# Reading a mixed aromatic and charged surface: a minibinder against a DUF4265 domain protein

The target is a DUF4265 domain-containing protein from Mycolicibacterium. Its binding site, built from strands and loops, poses a mixed chemical problem. Broad, greasy surfaces (F7, W34, P36, Y98, W127, I130) call for shape and hydrophobic contact. Around them lie acidic residues (D32, E102, E161) and two neighboring histidines, H100 and H101, which call for charge and hydrogen bonding.

Target sequence: MPDNRIFILEPHPSTRPEGARYLQFKLGIDADGWPPADWESVWAQPDEAFLTYRVLSIPVFVFDIAVGDLVQGKLGPDDDLQFDHKISSGGHSTIRVYMHHELPDSTIAEVRAGVTESGCTYQLTSWDAILAVDIPTENAYERLYSDVLIPQADAGHLTVEKACWTFD

The starting binder is a 76-residue helical minibinder. Its helix 3 lays I37, F40, I41 and F45 against the greasy surface, while D42 hydrogen-bonds to target Y98 and H101. From helix 1, K12 pairs with target D32; from helix 4, K55 pairs with target E102.

Starting binder sequence: SIKERVDKALEKIFGKNKEKVKEFKEFASSLSQNQKISFFIDLHFIRKGGLTEEKAAKIVEIFKEKVEKGEISDNN

The two are predicted to dock like this:
Amino acid sequence: MPDNRIFILEPHPSTRPEGARYLQFKLGIDADGWPPADWESVWAQPDEAFLTYRVLSIPVFVFDIAVGDLVQGKLGPDDDLQFDHKISSGGHSTIRVYMHHELPDSTIAEVRAGVTESGCTYQLTSWDAILAVDIPTENAYERLYSDVLIPQADAGHLTVEKACWTFD
Amino acid sequence: SIKERVDKALEKIFGKNKEKVKEFKEFASSLSQNQKISFFIDLHFIRKGGLTEEKAAKIVEIFKEKVEKGEISDNN
Repeated sequence: MPDNRIFILEPHPSTRPEGARYLQFKLGIDADGWPPADWESVWAQPDEAFLTYRVLSIPVFVFDIAVGDLVQGKLGPDDDLQFDHKISSGGHSTIRVYMHHELPDSTIAEVRAGVTESGCTYQLTSWDAILAVDIPTENAYERLYSDVLIPQADAGHLTVEKACWTFD
Repeated sequence: SIKERVDKALEKIFGKNKEKVKEFKEFASSLSQNQKISFFIDLHFIRKGGLTEEKAAKIVEIFKEKVEKGEISDNN
């Protein structure tokens, strides 16, 4: 089969929050071929205004979007809900933590536990290397940074990408 | 395609070592699509991290070992 199929990254249907639907983002692929997907969907909850939605799941590749953001949607050709623009920030930040496959499973588990203990949440992907992290407050990030990110980055175990940053 | 992206990333990281590039491209051809995406993610961050070719090669060898052991998911 040819490898030219459109690839869509999306959370598993069994994870759908009540009343939510997929909100699709067209991904801009750079000269290096990043990211390795054409579209990404997140779960989004309808809000009161017409075609407005609140983001419920953590974007893996999308930039400038976090859980809790209010966005304007639009309908695509098959009535699929697509992102049009961000209306307002919900105050959360999004980071991605890349962990090289060379790490022991115990170190990976330690990083994941540290995310939760800091007051953040994460979403597993089909790729063990990427952990998508939702950061609800600056204090949660400060705990995550000091307790997990600094020591693990100093050890050479991970790299951080700030995908959506709402804190000063 | 994802295979083309993997091949280009390998050339950028290992391009001075044509034997290594050939070896790793042949390995990548054997991967499922999800495994190719996983491999591309590793290669992307190797480049962004500015890792030495020696360190990059070690990461690729570990990835190969994990694929052989069935530890890299081949399902999306």

Every structure and every verdict below is computed; no laboratory affinity measurement supports them. Each candidate is compared with the baseline, meaning the best design so far, and replaces it only if it is predicted to be better.

## N75→S

The N75→S variant is scored against the baseline, and the predicted verdict is inconsequential. The baseline is kept. Position 75 lies in the loop at the binder's C-terminal end, and neither asparagine nor serine makes a steady contact with the target. A swap of one small polar residue for another, away from the interface, plausibly has little to change.

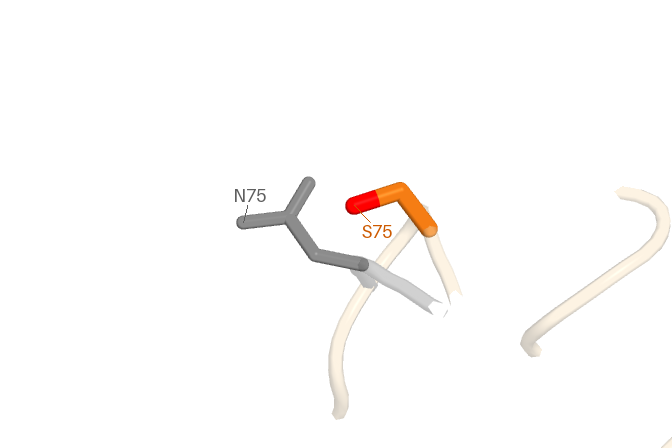
Close-up of N75→S, with the old side chain in gray, the new one in orange and the target in blue; no target residue is close enough to be drawn. Dashes in these pictures mark polar contacts in a single prediction; the text follows the consensus of the predictions, so the two can differ.

## R47→N

R47→N in the binder is expected to leave affinity for the target intact, and the baseline stands. In helix 3, R47 lies against target D32 and forms a salt bridge with it. N47 is shorter and uncharged, and makes no steady contact. The lost charge pair seems dispensable here, perhaps because the binder's K12 also pairs with D32.

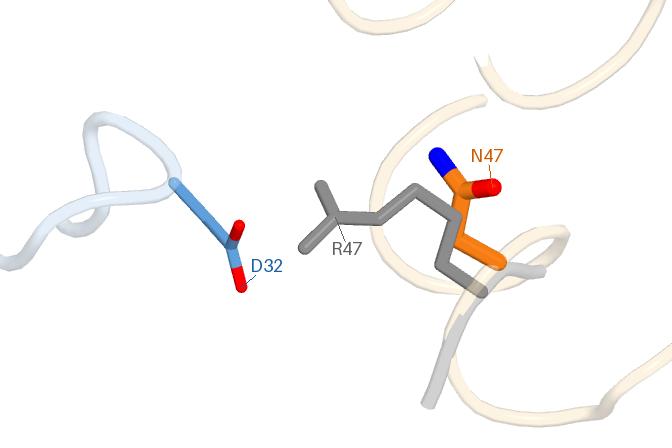
Close-up of R47→N beside target residue D32.

## I2→L

The computed entry for I2→L reads: equivalent binder. The mutation is not carried forward. Near the start of helix 1, I2 only grazes target P36, and L2 does the same. The two side chains are alike in size and greasiness, which probably explains the result. Elsewhere, the binder's N34 comes to rest against target W127, without visible benefit.

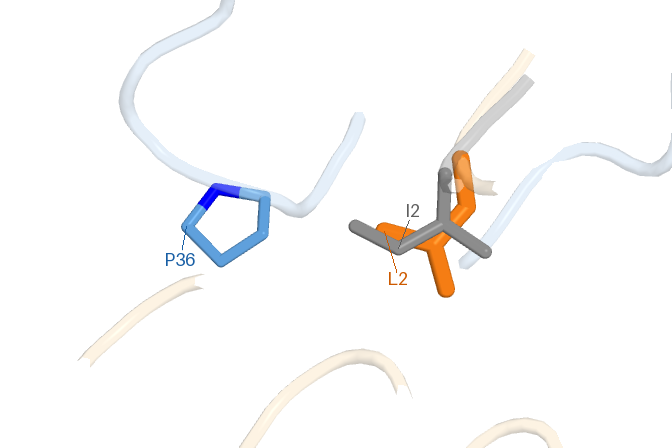
Close-up of I2→L beside target residue P36.

## K12→Q/F40→L/I41→R/L51→I

With K12→Q/F40→L/I41→R/L51→I, the binder is expected to bind far less tightly, and the baseline is retained. In the baseline, K12 pairs with D32, F40 covers G33, W34 and P36, I41 sits among W34, Y98, W127 and I130, and L51 lightly meets H100, all on the target. The candidate's placement is too uncertain for its new contacts to be read. Putting a charged arginine where isoleucine met greasy residues may contribute, but the four mutations cannot be separated.

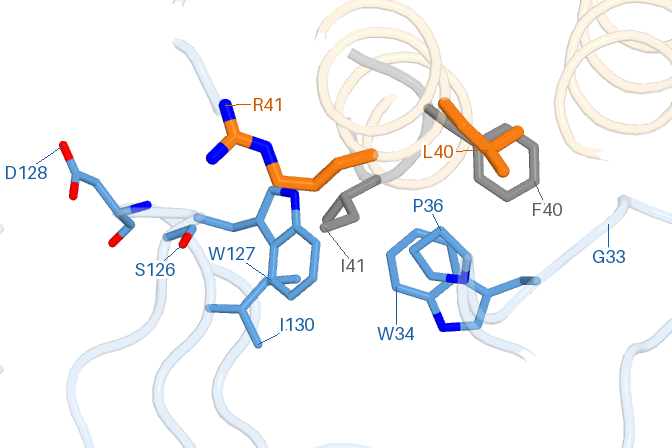
Close-up of I41→R and F40→L, with target residues G33, W34, P36, S126, W127, D128 and I130.

## S1→R

For the binder carrying S1→R, the association with the target is predicted to be on par with the baseline, which remains in place. S1, at the binder's first position, rests against target D3. R1 meets D3 only lightly, and no salt bridge appears. Opposite charges nearby are evidently not enough when the contact is this loose.

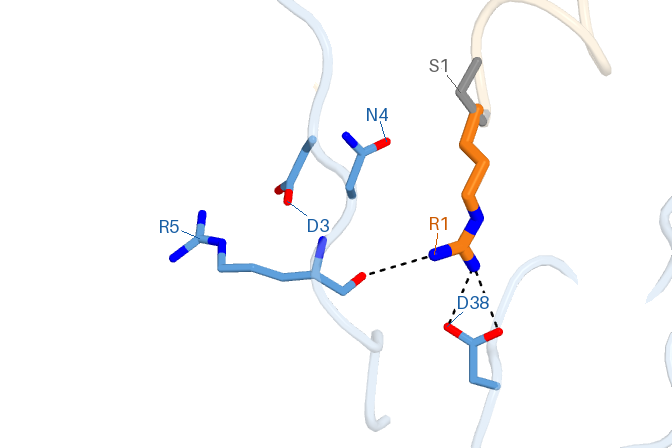
Close-up of S1→R, with target residues D3, N4, R5 and D38.

## I72→Q

With I72→Q, the binder is predicted to hold the target less firmly, so the baseline is unchanged. I72 sits in the C-terminal loop and touches target H101 only in passing. Q72 gains a hydrogen bond to H101, so the contacts alone do not explain the decline. One possible reason is that this position prefers a greasy side chain to a polar one.

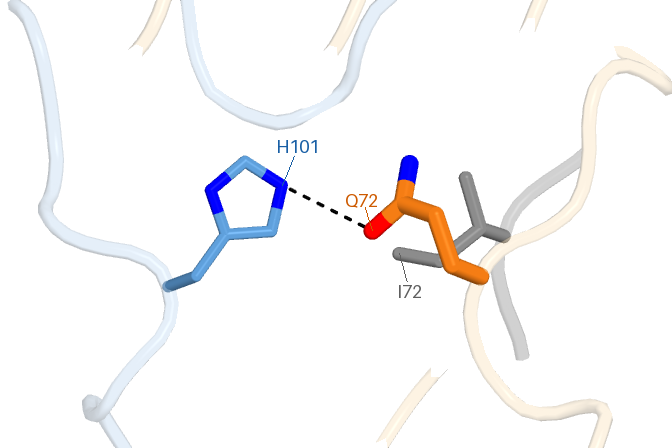
Close-up of I72→Q beside target residue H101.

## I72→V

The I72→V variant is scored at the same position, with a predicted verdict of inconsequential. The baseline is not replaced. V72 loses even the light touch on target H101. Valine is slightly smaller than isoleucine but just as nonpolar, which is consistent with greasiness mattering more here than direct contact.

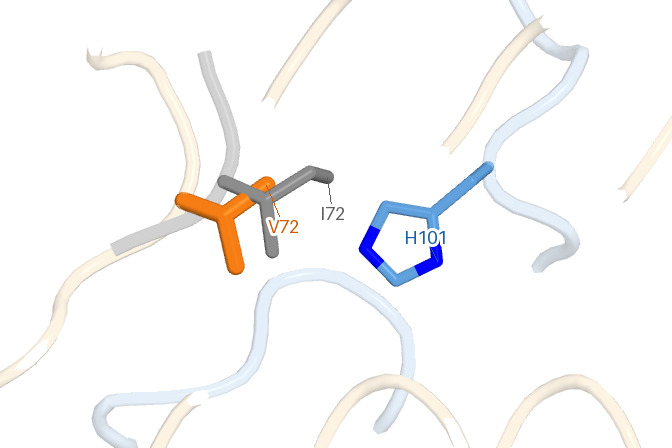
Close-up of I72→V beside target residue H101.

## I59→Q

I59→Q in the binder is expected to leave affinity for the target intact, and isoleucine stays in the baseline. In helix 4, I59 brushes target H100 and E102. The side chain of Q59 instead hydrogen-bonds to E102 and to the backbone of H101. Elsewhere, the binder's I41 reaches target P36 and K66 hydrogen-bonds to H101. The new polar contacts may simply offset the loss of a greasy side chain.

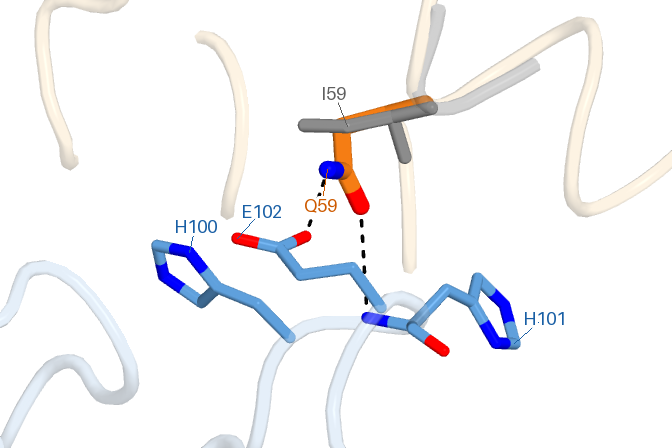
Close-up of I59→Q, with target residues H100, H101 and E102.

## S73→A

The computed entry for S73→A is again that of an equivalent binder, and the mutation is set aside. S73, in the C-terminal loop, has no steady target contact; A73 just reaches target S126. So slight a contact from so small a side chain would be expected to add little.

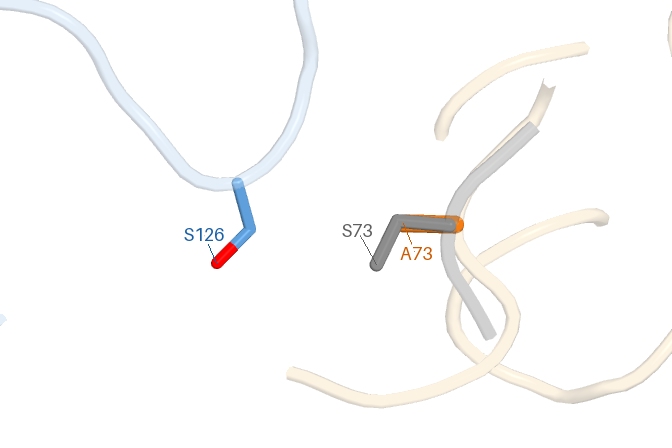
Close-up of S73→A beside target residue S126.

## R5→F

With R5→F, the binder is expected to bind more tightly, and F5 enters the baseline. In helix 1, R5 lies against target I29 and G33, and its side chain hydrogen-bonds to the backbone of G33 and P35. F5 gives up those hydrogen bonds and lies against D32 and G33. Contacts also shift elsewhere: the binder's F45 reaches target I130, K48 reaches E161 and L51 reaches H100, while N34 loses its hydrogen bond to W127. A nonpolar aromatic ring probably suits this position better than a charged chain.

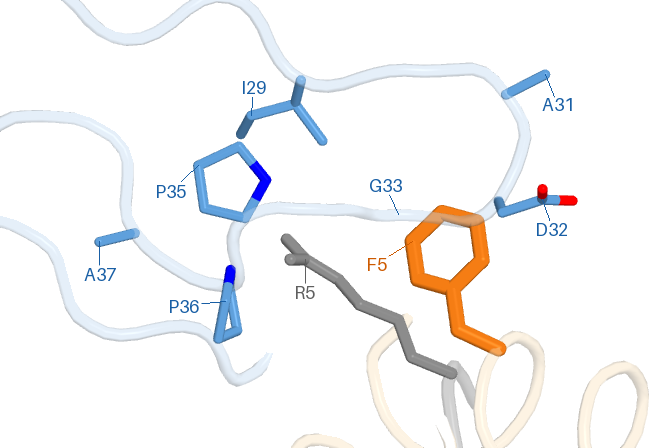
Close-up of R5→F, with target residues I29, A31, D32, G33, P35, P36 and A37.

## K12→E

For the binder carrying K12→E, the association with the target is predicted to be disfavored relative to the baseline, so K12 stays. In helix 1, K12 forms a salt bridge with target D32. E12 places a negative charge near that same negative residue, and repulsion is the likely reason for the decline. The binder's K8 picks up a salt bridge with D32, but this does not rescue the candidate. Contacts from D42 to Y98, F45 to I130 and K48 to E161 are also lost.

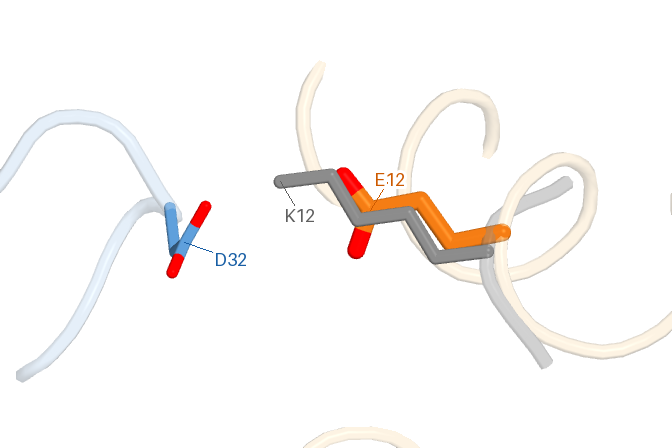
Close-up of K12→E beside target residue D32.

## N76→D

With N76→D, the binder is predicted to hold the target just as firmly, and the baseline is untouched. N76, the last residue, skims target I6 and S126; D76 makes no steady contact. The binder's D42 also loses its packing against Y98. The original touch at position 76 is probably too slight for its loss to matter.

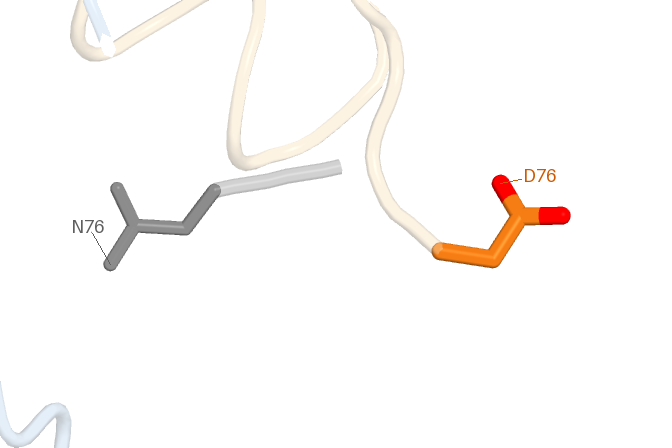
Close-up of N76→D, with the old binder laid onto the new pose; no target residue is close enough to be drawn.

## S38→Y

The S38→Y variant is scored against the baseline, and the predicted verdict is detrimental. S38 is kept. This helix 3 serine hydrogen-bonds to target W127. Y38 lies against S126 and W127, and its side chain hydrogen-bonds to the backbone of S126. Even with these contacts the candidate declines, perhaps because the larger side chain fits poorly in a place that suits a small one. D42 again loses its packing on Y98, but the same loss accompanied the neutral N76→D, so it is not a sufficient explanation.

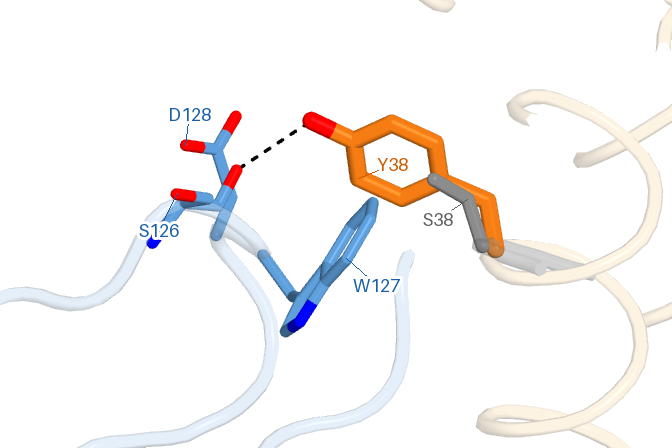
Close-up of S38→Y, with target residues S126, W127 and D128.

## D42→E

D42→E in the binder is expected to raise affinity for the target, and E42 joins the baseline. In helix 3, D42 hydrogen-bonds to target Y98 and H101 and packs against both. E42 keeps all of this, adds a hydrogen bond to H100, and its side chain also bonds to the backbone of H101. Glutamate has the same charge on a longer chain, and the extra reach is a plausible advantage. Around it, I41 packs on Y98 and K48 on T159, and the backbone of F45 hydrogen-bonds to T159; F45 leaves I130, and I62 leaves H101.

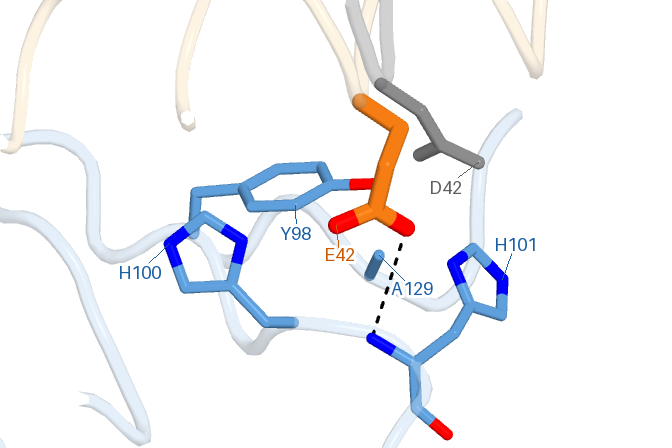
Close-up of D42→E, with target residues Y98, H100, H101 and A129.

## N34→F/I46→M/G49→A/L51→F

The computed entry for N34→F/I46→M/G49→A/L51→F reads: improved binder. All four mutations pass into the baseline. In helix 3, N34 had no steady contact, whereas F34 packs on target F7 and W127. M46 only grazes H100, as I46 did. A49 packs on T159, which G49 merely touched. In the following loop, F51 keeps L51's contact with H100 and adds G156.

Other contacts are traded. The binder's Q33 hydrogen-bonds to target R5 and N76 to S126, while R47 and K48 lose salt bridges with D32 and E161, and F45 loses its backbone hydrogen bond to T159. Added nonpolar surface may outweigh these losses, but the share of each mutation is unknown.

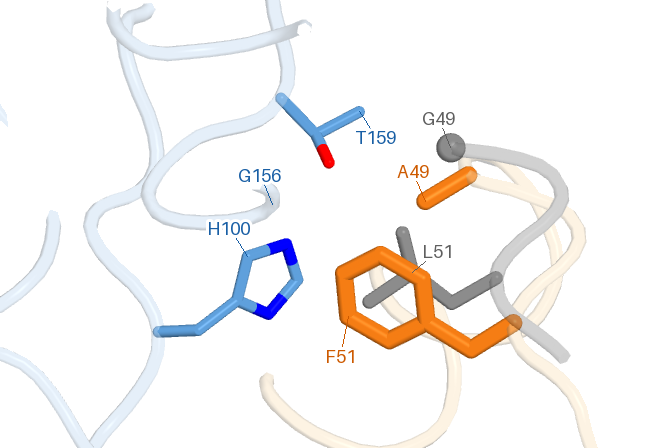
Close-up of L51→F and G49→A, with target residues H100, G156 and T159.

## E42→Q/F51→R/K55→P/I59→Y

With E42→Q/F51→R/K55→P/I59→Y, the binder is expected to bind far less tightly, and none of the four is adopted. Q42 keeps only its packing on target H101, losing the hydrogen bonds of E42. R51 still meets H100 and gains hydrogen bonds to H100 and the backbone of G156. P55 loses K55's salt bridge with E102 and its contact with G156. Y59 packs on H100 and E102, as I59 did. Contacts from F5 to G33, K12 to D32 and I41 to Y98 also disappear. Proline fits poorly inside a helix and may be part of the problem, but the mutations are not tested apart here.

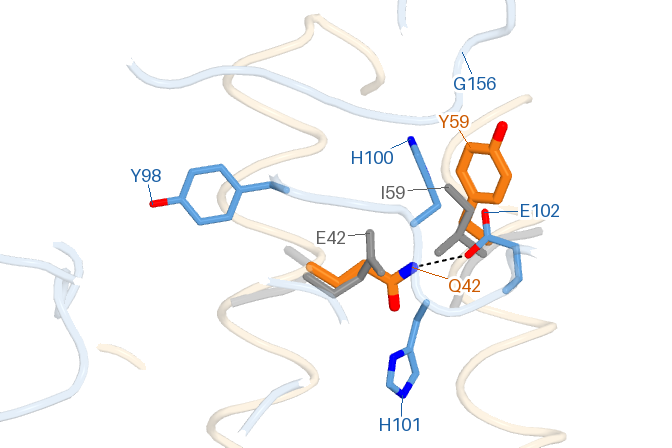
Close-up of E42→Q and I59→Y, with target residues Y98, H100, H101, E102 and G156.

## F40→G

For the binder carrying F40→G, the association with the target is predicted to be strongly disfavored relative to the baseline, and F40 remains. In helix 3, F40 spreads over target G33, W34 and P36. G40 has no side chain to do so and barely meets W34. The binder's F5 moves onto W34, but this does not compensate, and Q33 loses its hydrogen bond to target R5. Loss of the large aromatic surface is the likely cause.

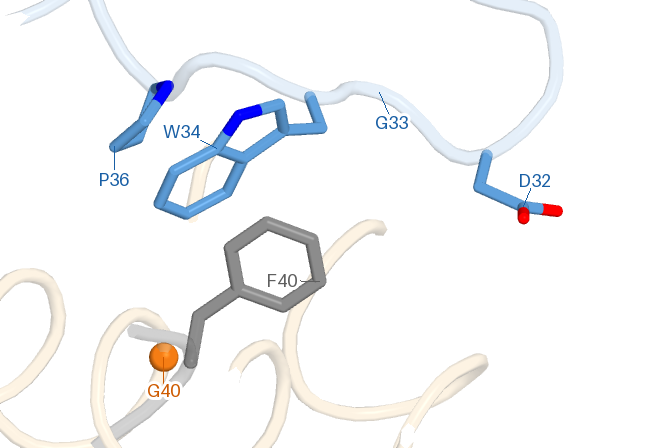
Close-up of F40→G, with target residues D32, G33, W34 and P36.

## K55→H

With K55→H, the binder is predicted to hold the target far less firmly, so K55 is kept. In helix 4, K55 forms a salt bridge with target E102 and packs on G156. H55 still packs on E102 and hydrogen-bonds to it, but leaves G156. I41 and E42 also lose contacts with Y98, while F5 gains I29 and I62 gains H101. Histidine is shorter than lysine and less reliably charged, which may make it a weaker partner for an acidic residue.

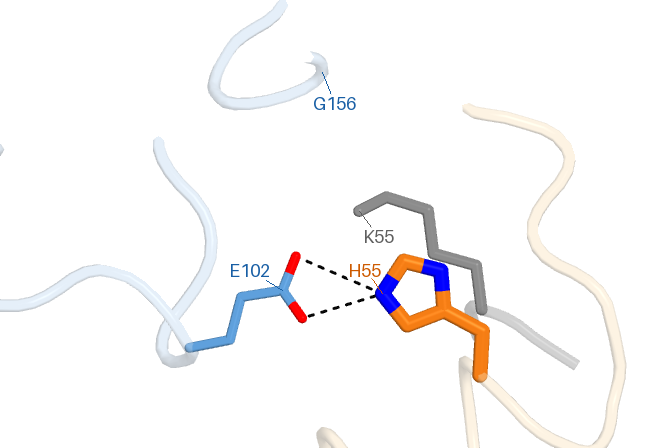
Close-up of K55→H, with target residues E102 and G156.

## The best design

The overall best is the candidate that brought in N34→F/I46→M/G49→A/L51→F on top of R5→F and D42→E. It is predicted to be far better than the starting binder.

Final binder sequence: SIKEFVDKALEKIFGKNKEKVKEFKEFASSLSQFQKISFFIELHFMRKAGFTEEKAAKIVEIFKEKVEKGEISDNN

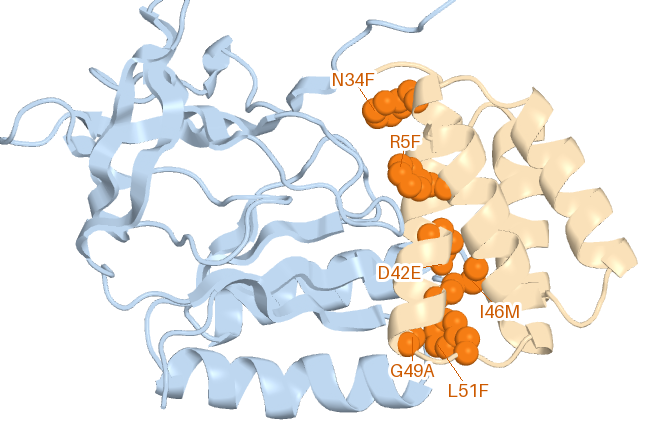
The whole final complex, with the target in pale blue, the binder in pale orange, and the side chains that differ from the start as orange spheres.

## What this target wants from a binder

The predictions favor a helix 3 that presents greasy and aromatic side chains to F7, W34, P36, Y98 and W127 of the target. F40 is the clearest case, since glycine there is heavily penalized. I37, I41 and F45 share this surface, though none is tested alone. Position 38, in their midst, favors small serine over tyrosine. Position 5, on helix 1, favors phenylalanine over arginine.

Charge must match the local partner. Lysine at 12 suits D32, and glutamate there is disfavored; lysine at 55 suits E102, and even histidine is a poor substitute. At 42, glutamate is favored over aspartate beside Y98, H100 and H101, while glutamine appears only in a failed combination.

F34, A49 and F51 look useful by their contacts, but they arrived together with M46, so their separate worth is open. The edges are more forgiving: positions 1, 2, 47, 73, 75 and 76 each accept the one single change tried. Position 59 accepts glutamine, whereas 72 accepts valine but not glutamine.

What to avoid is negative charge facing D32, loss of aromatic surface over W34 and P36, and bulk at position 38. A new hydrogen bond is no guarantee either: I72→Q, S38→Y and K55→H each gain one and are still predicted to be worse.